An arginine closes the chain of the target, a UpsA domain-containing protein from Halobacteria, and sits at the end of a β-strand whose backbone is open to pairing with a partner. The starting design, an 83-residue minibinder, lays its fourth strand along this edge and its second helix near the target's N-terminus.

Target sequence: MPVHLLVPMAGSPLSKRALEHACSMHPGARITVLYVVEDVEESYAARALVGADELEERGRERAEAVFEDARAIAEDHHVPIDTEIVVGKPAREIVAFAVDHDVDQIVVGSHGRSPMSRVLLGSVAQSVVRRAPVPVTVVR

Starting binder sequence: SIELEVLEIVPVEFKDDKTGEMVKREVVVFKLGSVAAEDDGGALVFVRLDLLEETLNNPKFKELHGQQHVYQPFKELFKKLNQ

Backbone model:
């Protein structure tokens, strides 16, 4: 079985760098790009006004835009990727996905120039690093 | 030929979503790319200390990061921390 890498993406330049790292450094790996649709309190209020079906569709449309960017990066490196959508708190869902799908390593983008003891990583990357039962590569 | 260098061991805490209890653990930080320079570019690799030995021996981890003697400097650091 090839090594399975999980690359959470939210459309930022940092998450694209994470995917570029995975593709260039580990081209033989199985790469899954994960988009997490956040479940926040304002989203609950919006669901009451416009309905859960519309919010889910909008989240999938945003995911599709992110996945188009991911596929372009993967194509440039001649590496296949899989794409997946989950709903919930980003760090929780990233770690849960990694466990549930036998992911070997998580690759995330984040700000920061030092380990988390001196310079804070972004909140999602920091939470993933704290919780994950697999190695986490942070690309800066 | 990627070489990993141990930079530090970082204590971390978080609340377990299933039990509600605070979890305390340590995470080993490895530098990928630039040698020894923490403030330069490059990627960092984080591994839970309690999973470190099995991680370093895992063929999949070795496939990603090579079979360097990556843990030898860490074993020396770990021994110093436990003295």

Every structure here is modelled, and every effect comes from comparing computed interfaces, not from measurement. Substitutions are always in the binder, and target residues are identified as such.

## Trial 1: L64Q

L64, in the binder's second helix, rests against target V3, L5, H26 and Q105. Engineered into the starting design, L64Q is predicted to loosen binding greatly and is dropped. Glutamine reaches only target V3 and H26, which suggests that a polar amide cannot replace leucine in this partly hydrophobic recess.

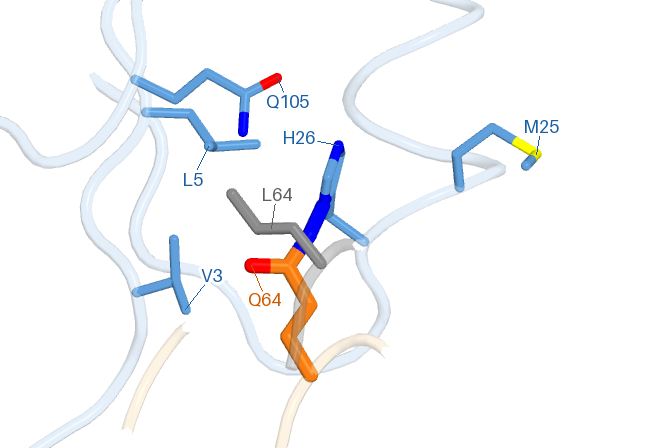
L64Q beside target V3, L5, M25, H26 and Q105, with the old side chain gray, the new one orange and target residues blue. Each close-up shows one of several predicted models, with close polar atoms joined by dashes; the text follows the consensus of the predictions, so the two can differ.

## Trial 2: L32Q/L51K

Both leucines lie in loops, L32 grazing target H21 and L51 leaning on target P133. The prediction marks the pair as probably tighter than the start, and it becomes the best design so far. The new residues keep those contacts, while binder R25 and R48 gain hydrogen bonds to the backbone of target R130 and R131, respectively, and R48 meets target P133. These indirect gains may explain the result, but neither substitution can be credited alone.

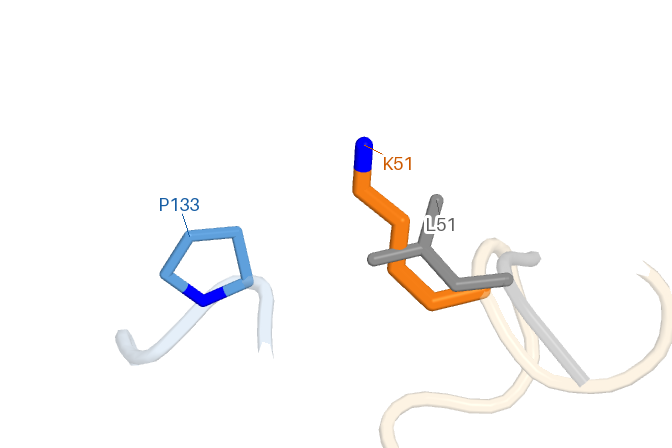
L51K beside target P133.

## Trial 3: E8K/E13D/K51N

In the first strand, E8 contacts target S117 and the E13 backbone hydrogen-bonds to target R130, while K51 lies against target P133. The computed outcome is a binder likely far looser than the best design so far, which stands. K8 leaves the target and D13 only brushes target R130, losses that apparently outweigh a new hydrogen bond from N51 to the backbone of target P133.

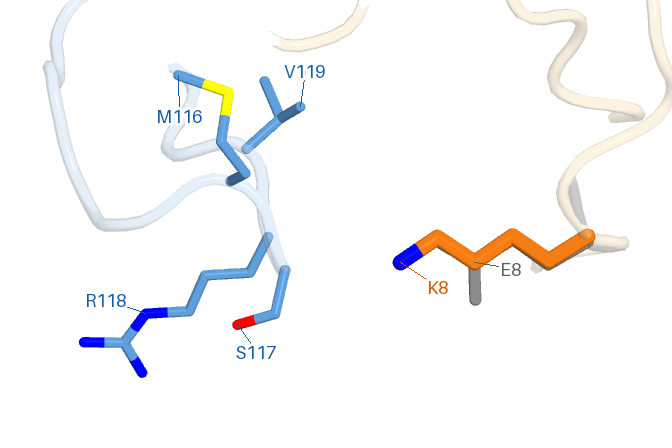
E8K with target M116, S117, R118 and V119.

## Trial 4: V12A/L44A

V12 touches target R130, and L44, in the pairing strand, lies against target V119 and R140. Introduced together, the alanines are predicted to weaken binding and are not kept. A12 retains its contact, whereas A44 keeps only its backbone bond to target V138. Lost side-chain packing at position 44 is a plausible cause, though it is not tested alone.

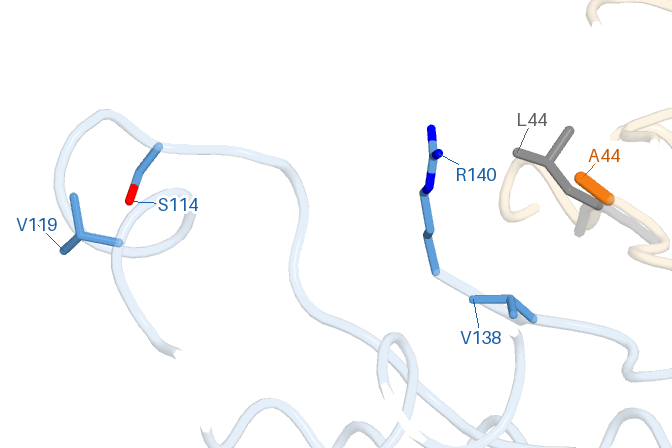
L44A with target S114, V119, V138 and R140.

## Trial 5: G42L/L44K/F61H

G42 skims target V138 and R140, L44 covers target V119 and R140, and F61, in the second helix, sits on target P135. This variant is modelled as probably looser than the best design so far and is set aside. L42 adds little and H61 still meets the proline, but K44 loses its packing and brings a positive charge near target R140, where repulsion may contribute.

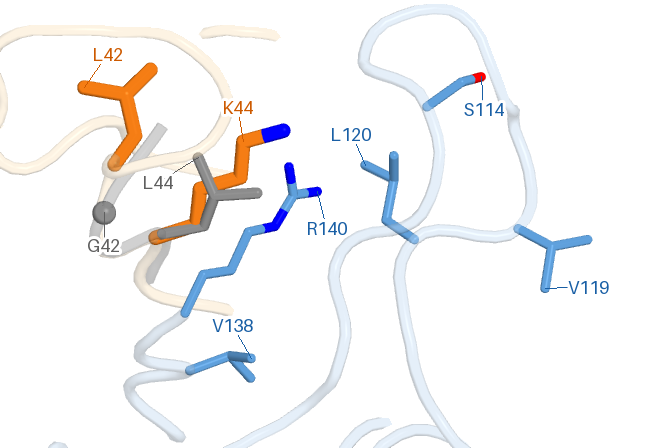
L44K and G42L with target V119, V138 and R140.

## Trial 6: A43E/L44E/E63F

A43 lightly touches target H21 and the edge strand, L44 contacts target V119 and R140, and E63 meets target V3. The predicted outcome is likely weaker binding, so none is retained. E43 settles against target H21 and T137, and E44 forms a salt bridge with target R140, but the leucine's packing disappears and F63 finds no stable partner. Complementary charge seems insufficient to repay these losses.

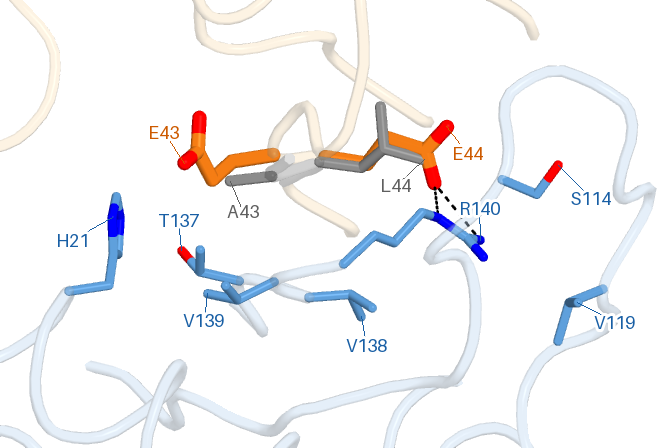
L44E and A43E with target H21, V119, T137 and R140.

## Trial 7: D17K

The loop residue D17 lies just within reach of target R92 and R131. Placed in the best design so far, D17K is expected to loosen binding and is discarded. The lysine sits near target R92, suggesting repulsion between like charges, and binder R48 also loses its contact with target P133.

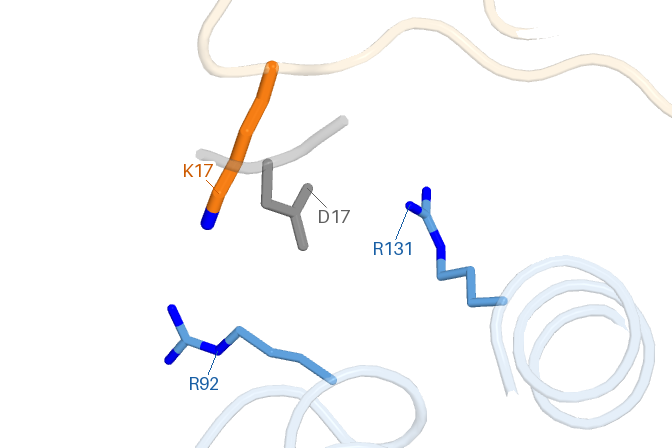
D17K with target R92 and R131.

## Trial 8: F14N/E63D/H65F

F14 lies against target R130 and R131, E63 touches target V3, and H65 hydrogen-bonds to target Q105. The combination is computed as probably far looser, and the best design so far stands. N14 still meets both arginines, but D63 and F65 disengage, and binder L64 loses target L5. A poorer seating of the second helix may account for much of the decline.

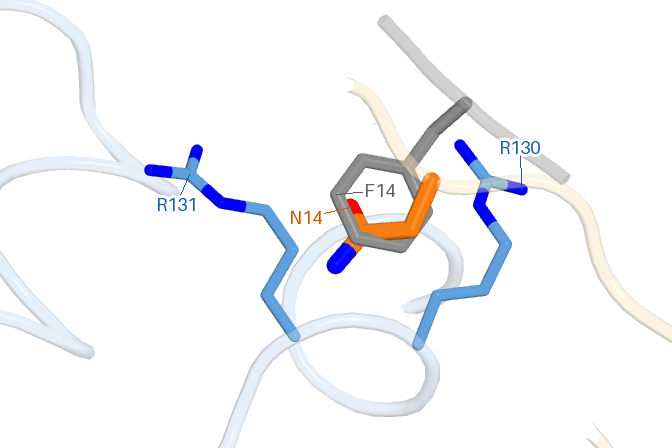
F14N with target R130 and R131.

## Trial 9: R25K/F61R

R25, in the second strand, hydrogen-bonds to the backbone of target R130, and F61 covers target P135. The modelled outcome is a binder likely much looser, and the pair is dropped. Neither new residue holds a steady contact. Lysine may lack the reach of arginine at position 25, while a charged chain at 61 presumably suits the proline less well than an aromatic ring.

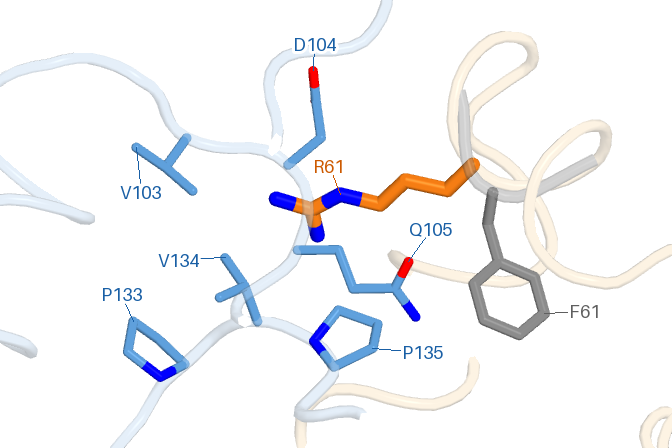
F61R with target D104, Q105, P133 and P135.

## Trial 10: P73V

P73 lies in the third helix and has no lasting contact with the target. Engineered into the best design so far, P73V is predicted to tighten binding and is carried forward. Valine makes no lasting contact either, so its contacts do not explain the gain. Replacing proline restores a backbone NH and might steady the binder's own fold.

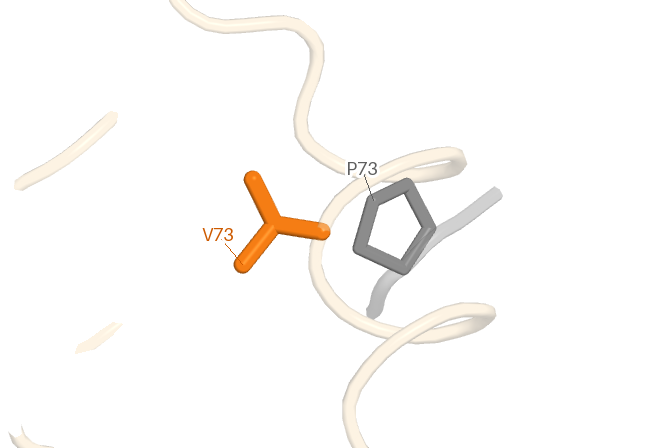
P73V, with no target residue close enough to be drawn.

## Trial 11: D17M/F46L/K60R

D17 now forms a salt bridge with target R92, and K60 another with target D104, while F46, in the pairing strand, nestles among target V119, L121, V129 and V138. The prediction marks this variant as probably looser, and it is not kept. R60 preserves its salt bridge, but M17 disengages and L46 no longer reaches target V119 or L121. Either the lost charge pair or the smaller hydrophobic side chain could be responsible.

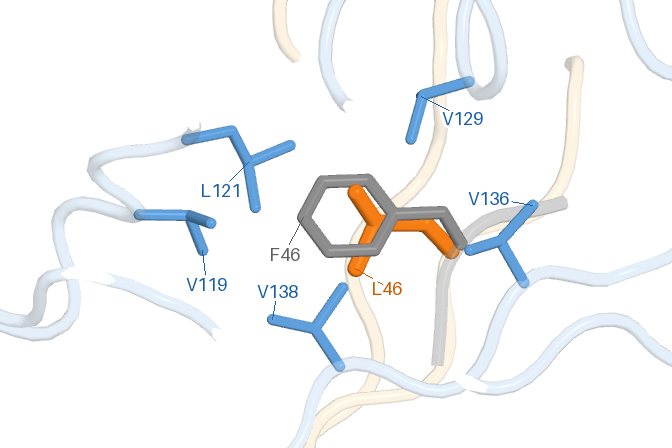
F46L with target V119, L121, V129, V136 and V138.

## Trial 12: R48K/E63Q

R48 hydrogen-bonds to the backbone of target R131, and E63 touches target V3 and hydrogen-bonds to target H26. The computed outcome is a binder likely on par with the best design so far, which stays in place. K48 bonds instead to the backbone of target R130 and A132, and Q63 remains against target V3 and H26. Binder E13 and R25 lose their bonds to target R130, so gains and losses may cancel.

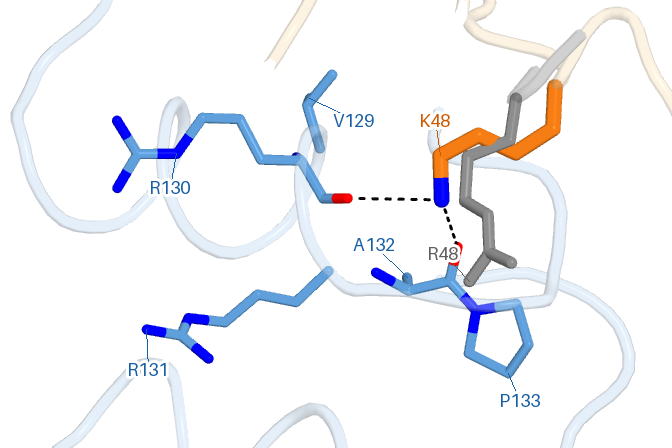
R48K with target R130, R131, A132 and P133.

## Trial 13: R25V/E63K

R25 bonds to the backbone of target R130, and E63 to target H26. Built into the best design so far, these substitutions are predicted to weaken binding and are rejected. Valine cannot make a side-chain hydrogen bond, and K63 touches target V3 and H26 without bonding. Binder E13, R48 and K60 also lose hydrogen bonds, which points to a general thinning of polar contacts.

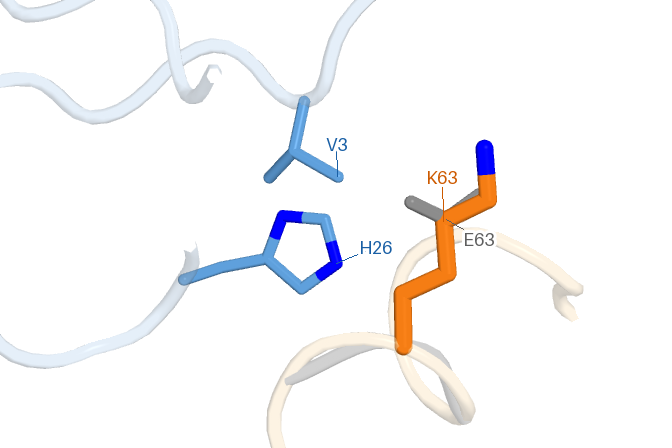
E63K with target V3 and H26.

## Trial 14: R48Y/K60A/E63D

R48 bonds to the backbone of target R131, and E63 to target H26. K60 pairs with target D104 and bonds to the backbone of target M1 and P2. The variant is predicted to be probably far looser and is dropped. It cannot be placed reliably on the target, so its contacts are unknown. Removing the K60 salt bridge is one possible cause among the three changes.

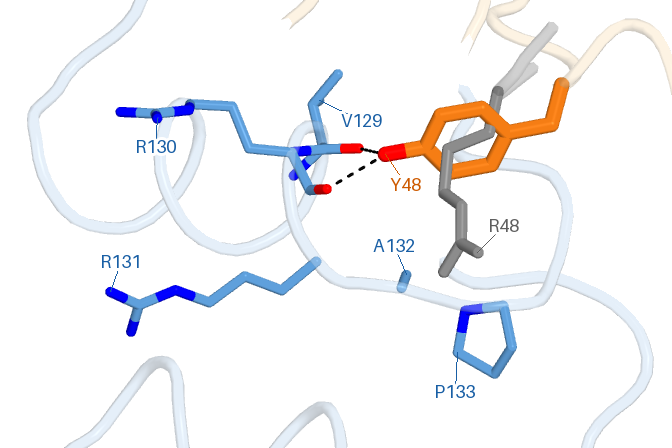
R48Y with target R130, R131, A132 and P133.

## Trial 15: V27F/G41P/F61L

V27 touches target V129, G41 grazes target R140, and F61 sits on target P135. The modelled outcome is likely looser binding, and the best design so far stands. F27 extends to target R130 and the P41 backbone bonds to target R140, but L61 only skims target Q105 and P135. Reduced cover of the target's proline may contribute, as may hydrogen bonds lost by binder E13 and R48.

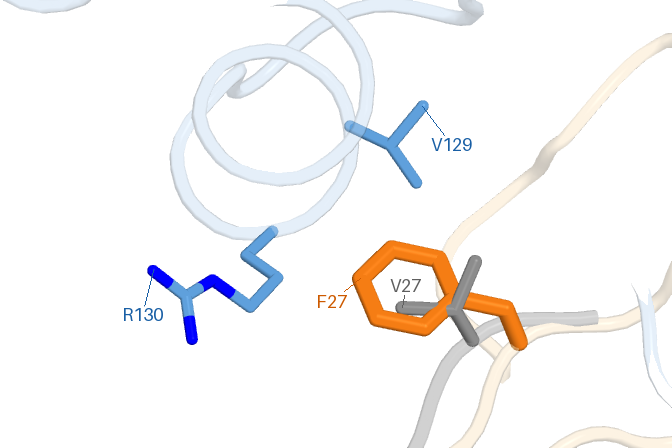
V27F with target V129 and R130.

## Trial 16: L7K/R48K/E63Q

L7, in the first strand, brushes target V119, while R48 and E63 hydrogen-bond to target R131 and H26, respectively. Engineered into the best design so far, the three substitutions are predicted to tighten binding, and all are kept.

K48 bonds to the backbone of target R130, the Q63 backbone bonds to target H26, and K7 has no steady partner. The binder also shifts: its V12, E13 and F14 release target R130, while its I2 pairs backbones with target L121 and meets target S123 and Q126. Since R48K/E63Q alone makes little difference in trial 12, L7K appears decisive in this background, perhaps by favoring the new pose.

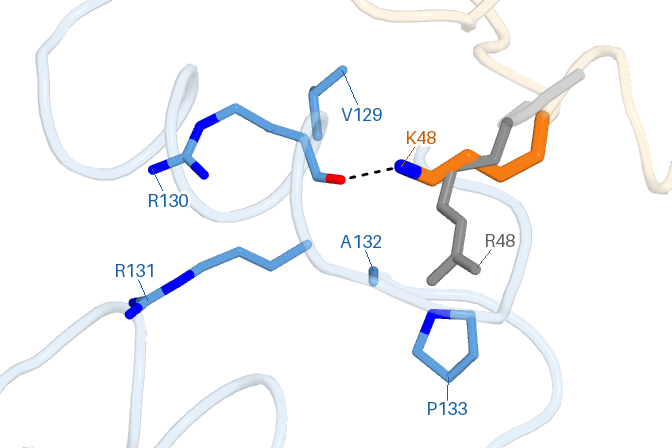
R48K with target V129, R130, R131 and A132.

## Trial 17: V45F

V45, in the pairing strand, makes only glancing contact with target Q105, V136 and T137. V45F is computed as probably looser than the best design so far and is not retained. The ring reaches target Q105 and P135, but binder F61 loses that proline, and binder A43 and K60 each lose a contact. The larger side chain seems to displace existing interactions.

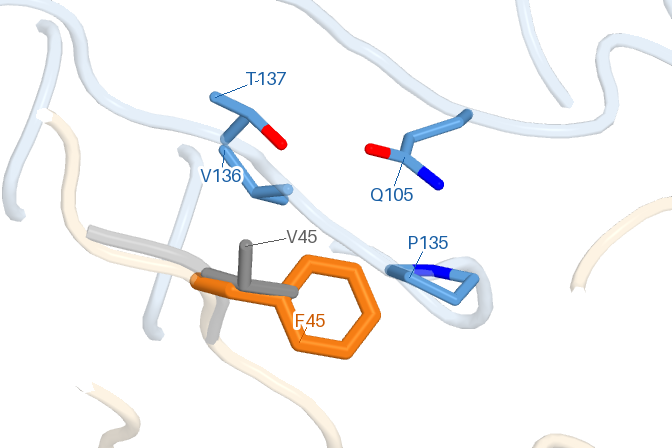
V45F with target Q105, P135, V136 and T137.

## What the target favors

The best design overall comes from trial 16 and carries L7K/L32Q/R48K/L51K/E63Q/P73V. It is predicted to bind far better than the start, through a confidently modelled interface.

Final binder sequence: SIELEVKEIVPVEFKDDKTGEMVKREVVVFKQGSVAAEDDGGALVFVKLDKLEETLNNPKFKQLHGQQHVYQVFKELFKKLNQ

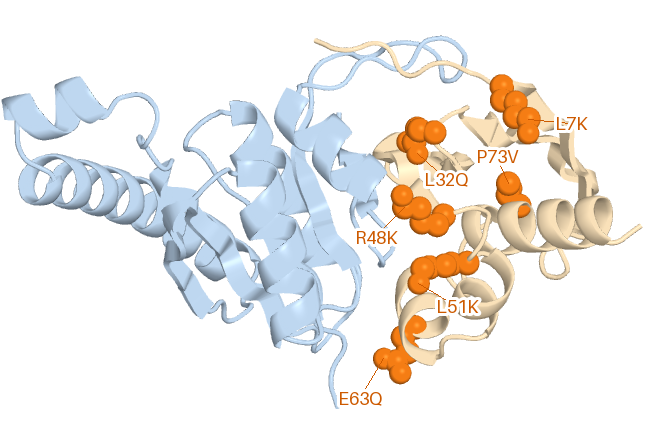
The final complex, with the target pale blue, the binder pale orange and side chains that differ from the start as orange spheres.

The predictions favor a binder strand that pairs with target V136 and V138 and carries substantial hydrophobic side chains: leucine at 44, against target M116, V119 and R140, and phenylalanine at 46, against target V129. In the second helix they favor leucine at 64, near target V3 and L5, which a single substitution supports directly. Combined substitutions suggest, less firmly, phenylalanine at 61 for target P135, a positive charge at 60 for target D104, and a hydrogen-bonding residue at 65 for target Q105. Position 48 can reach the target's backbone with either arginine or lysine, and the preferred pose adds backbone pairing from binder I2 and L4 to target L121 and V119.

The predictions disfavor a polar amide at 64, a bulky ring at 45 and a positive charge at 17, near target R92. Every variant that shrinks or charges position 44, or replaces F61, is also predicted to bind less well, although each carries other substitutions too.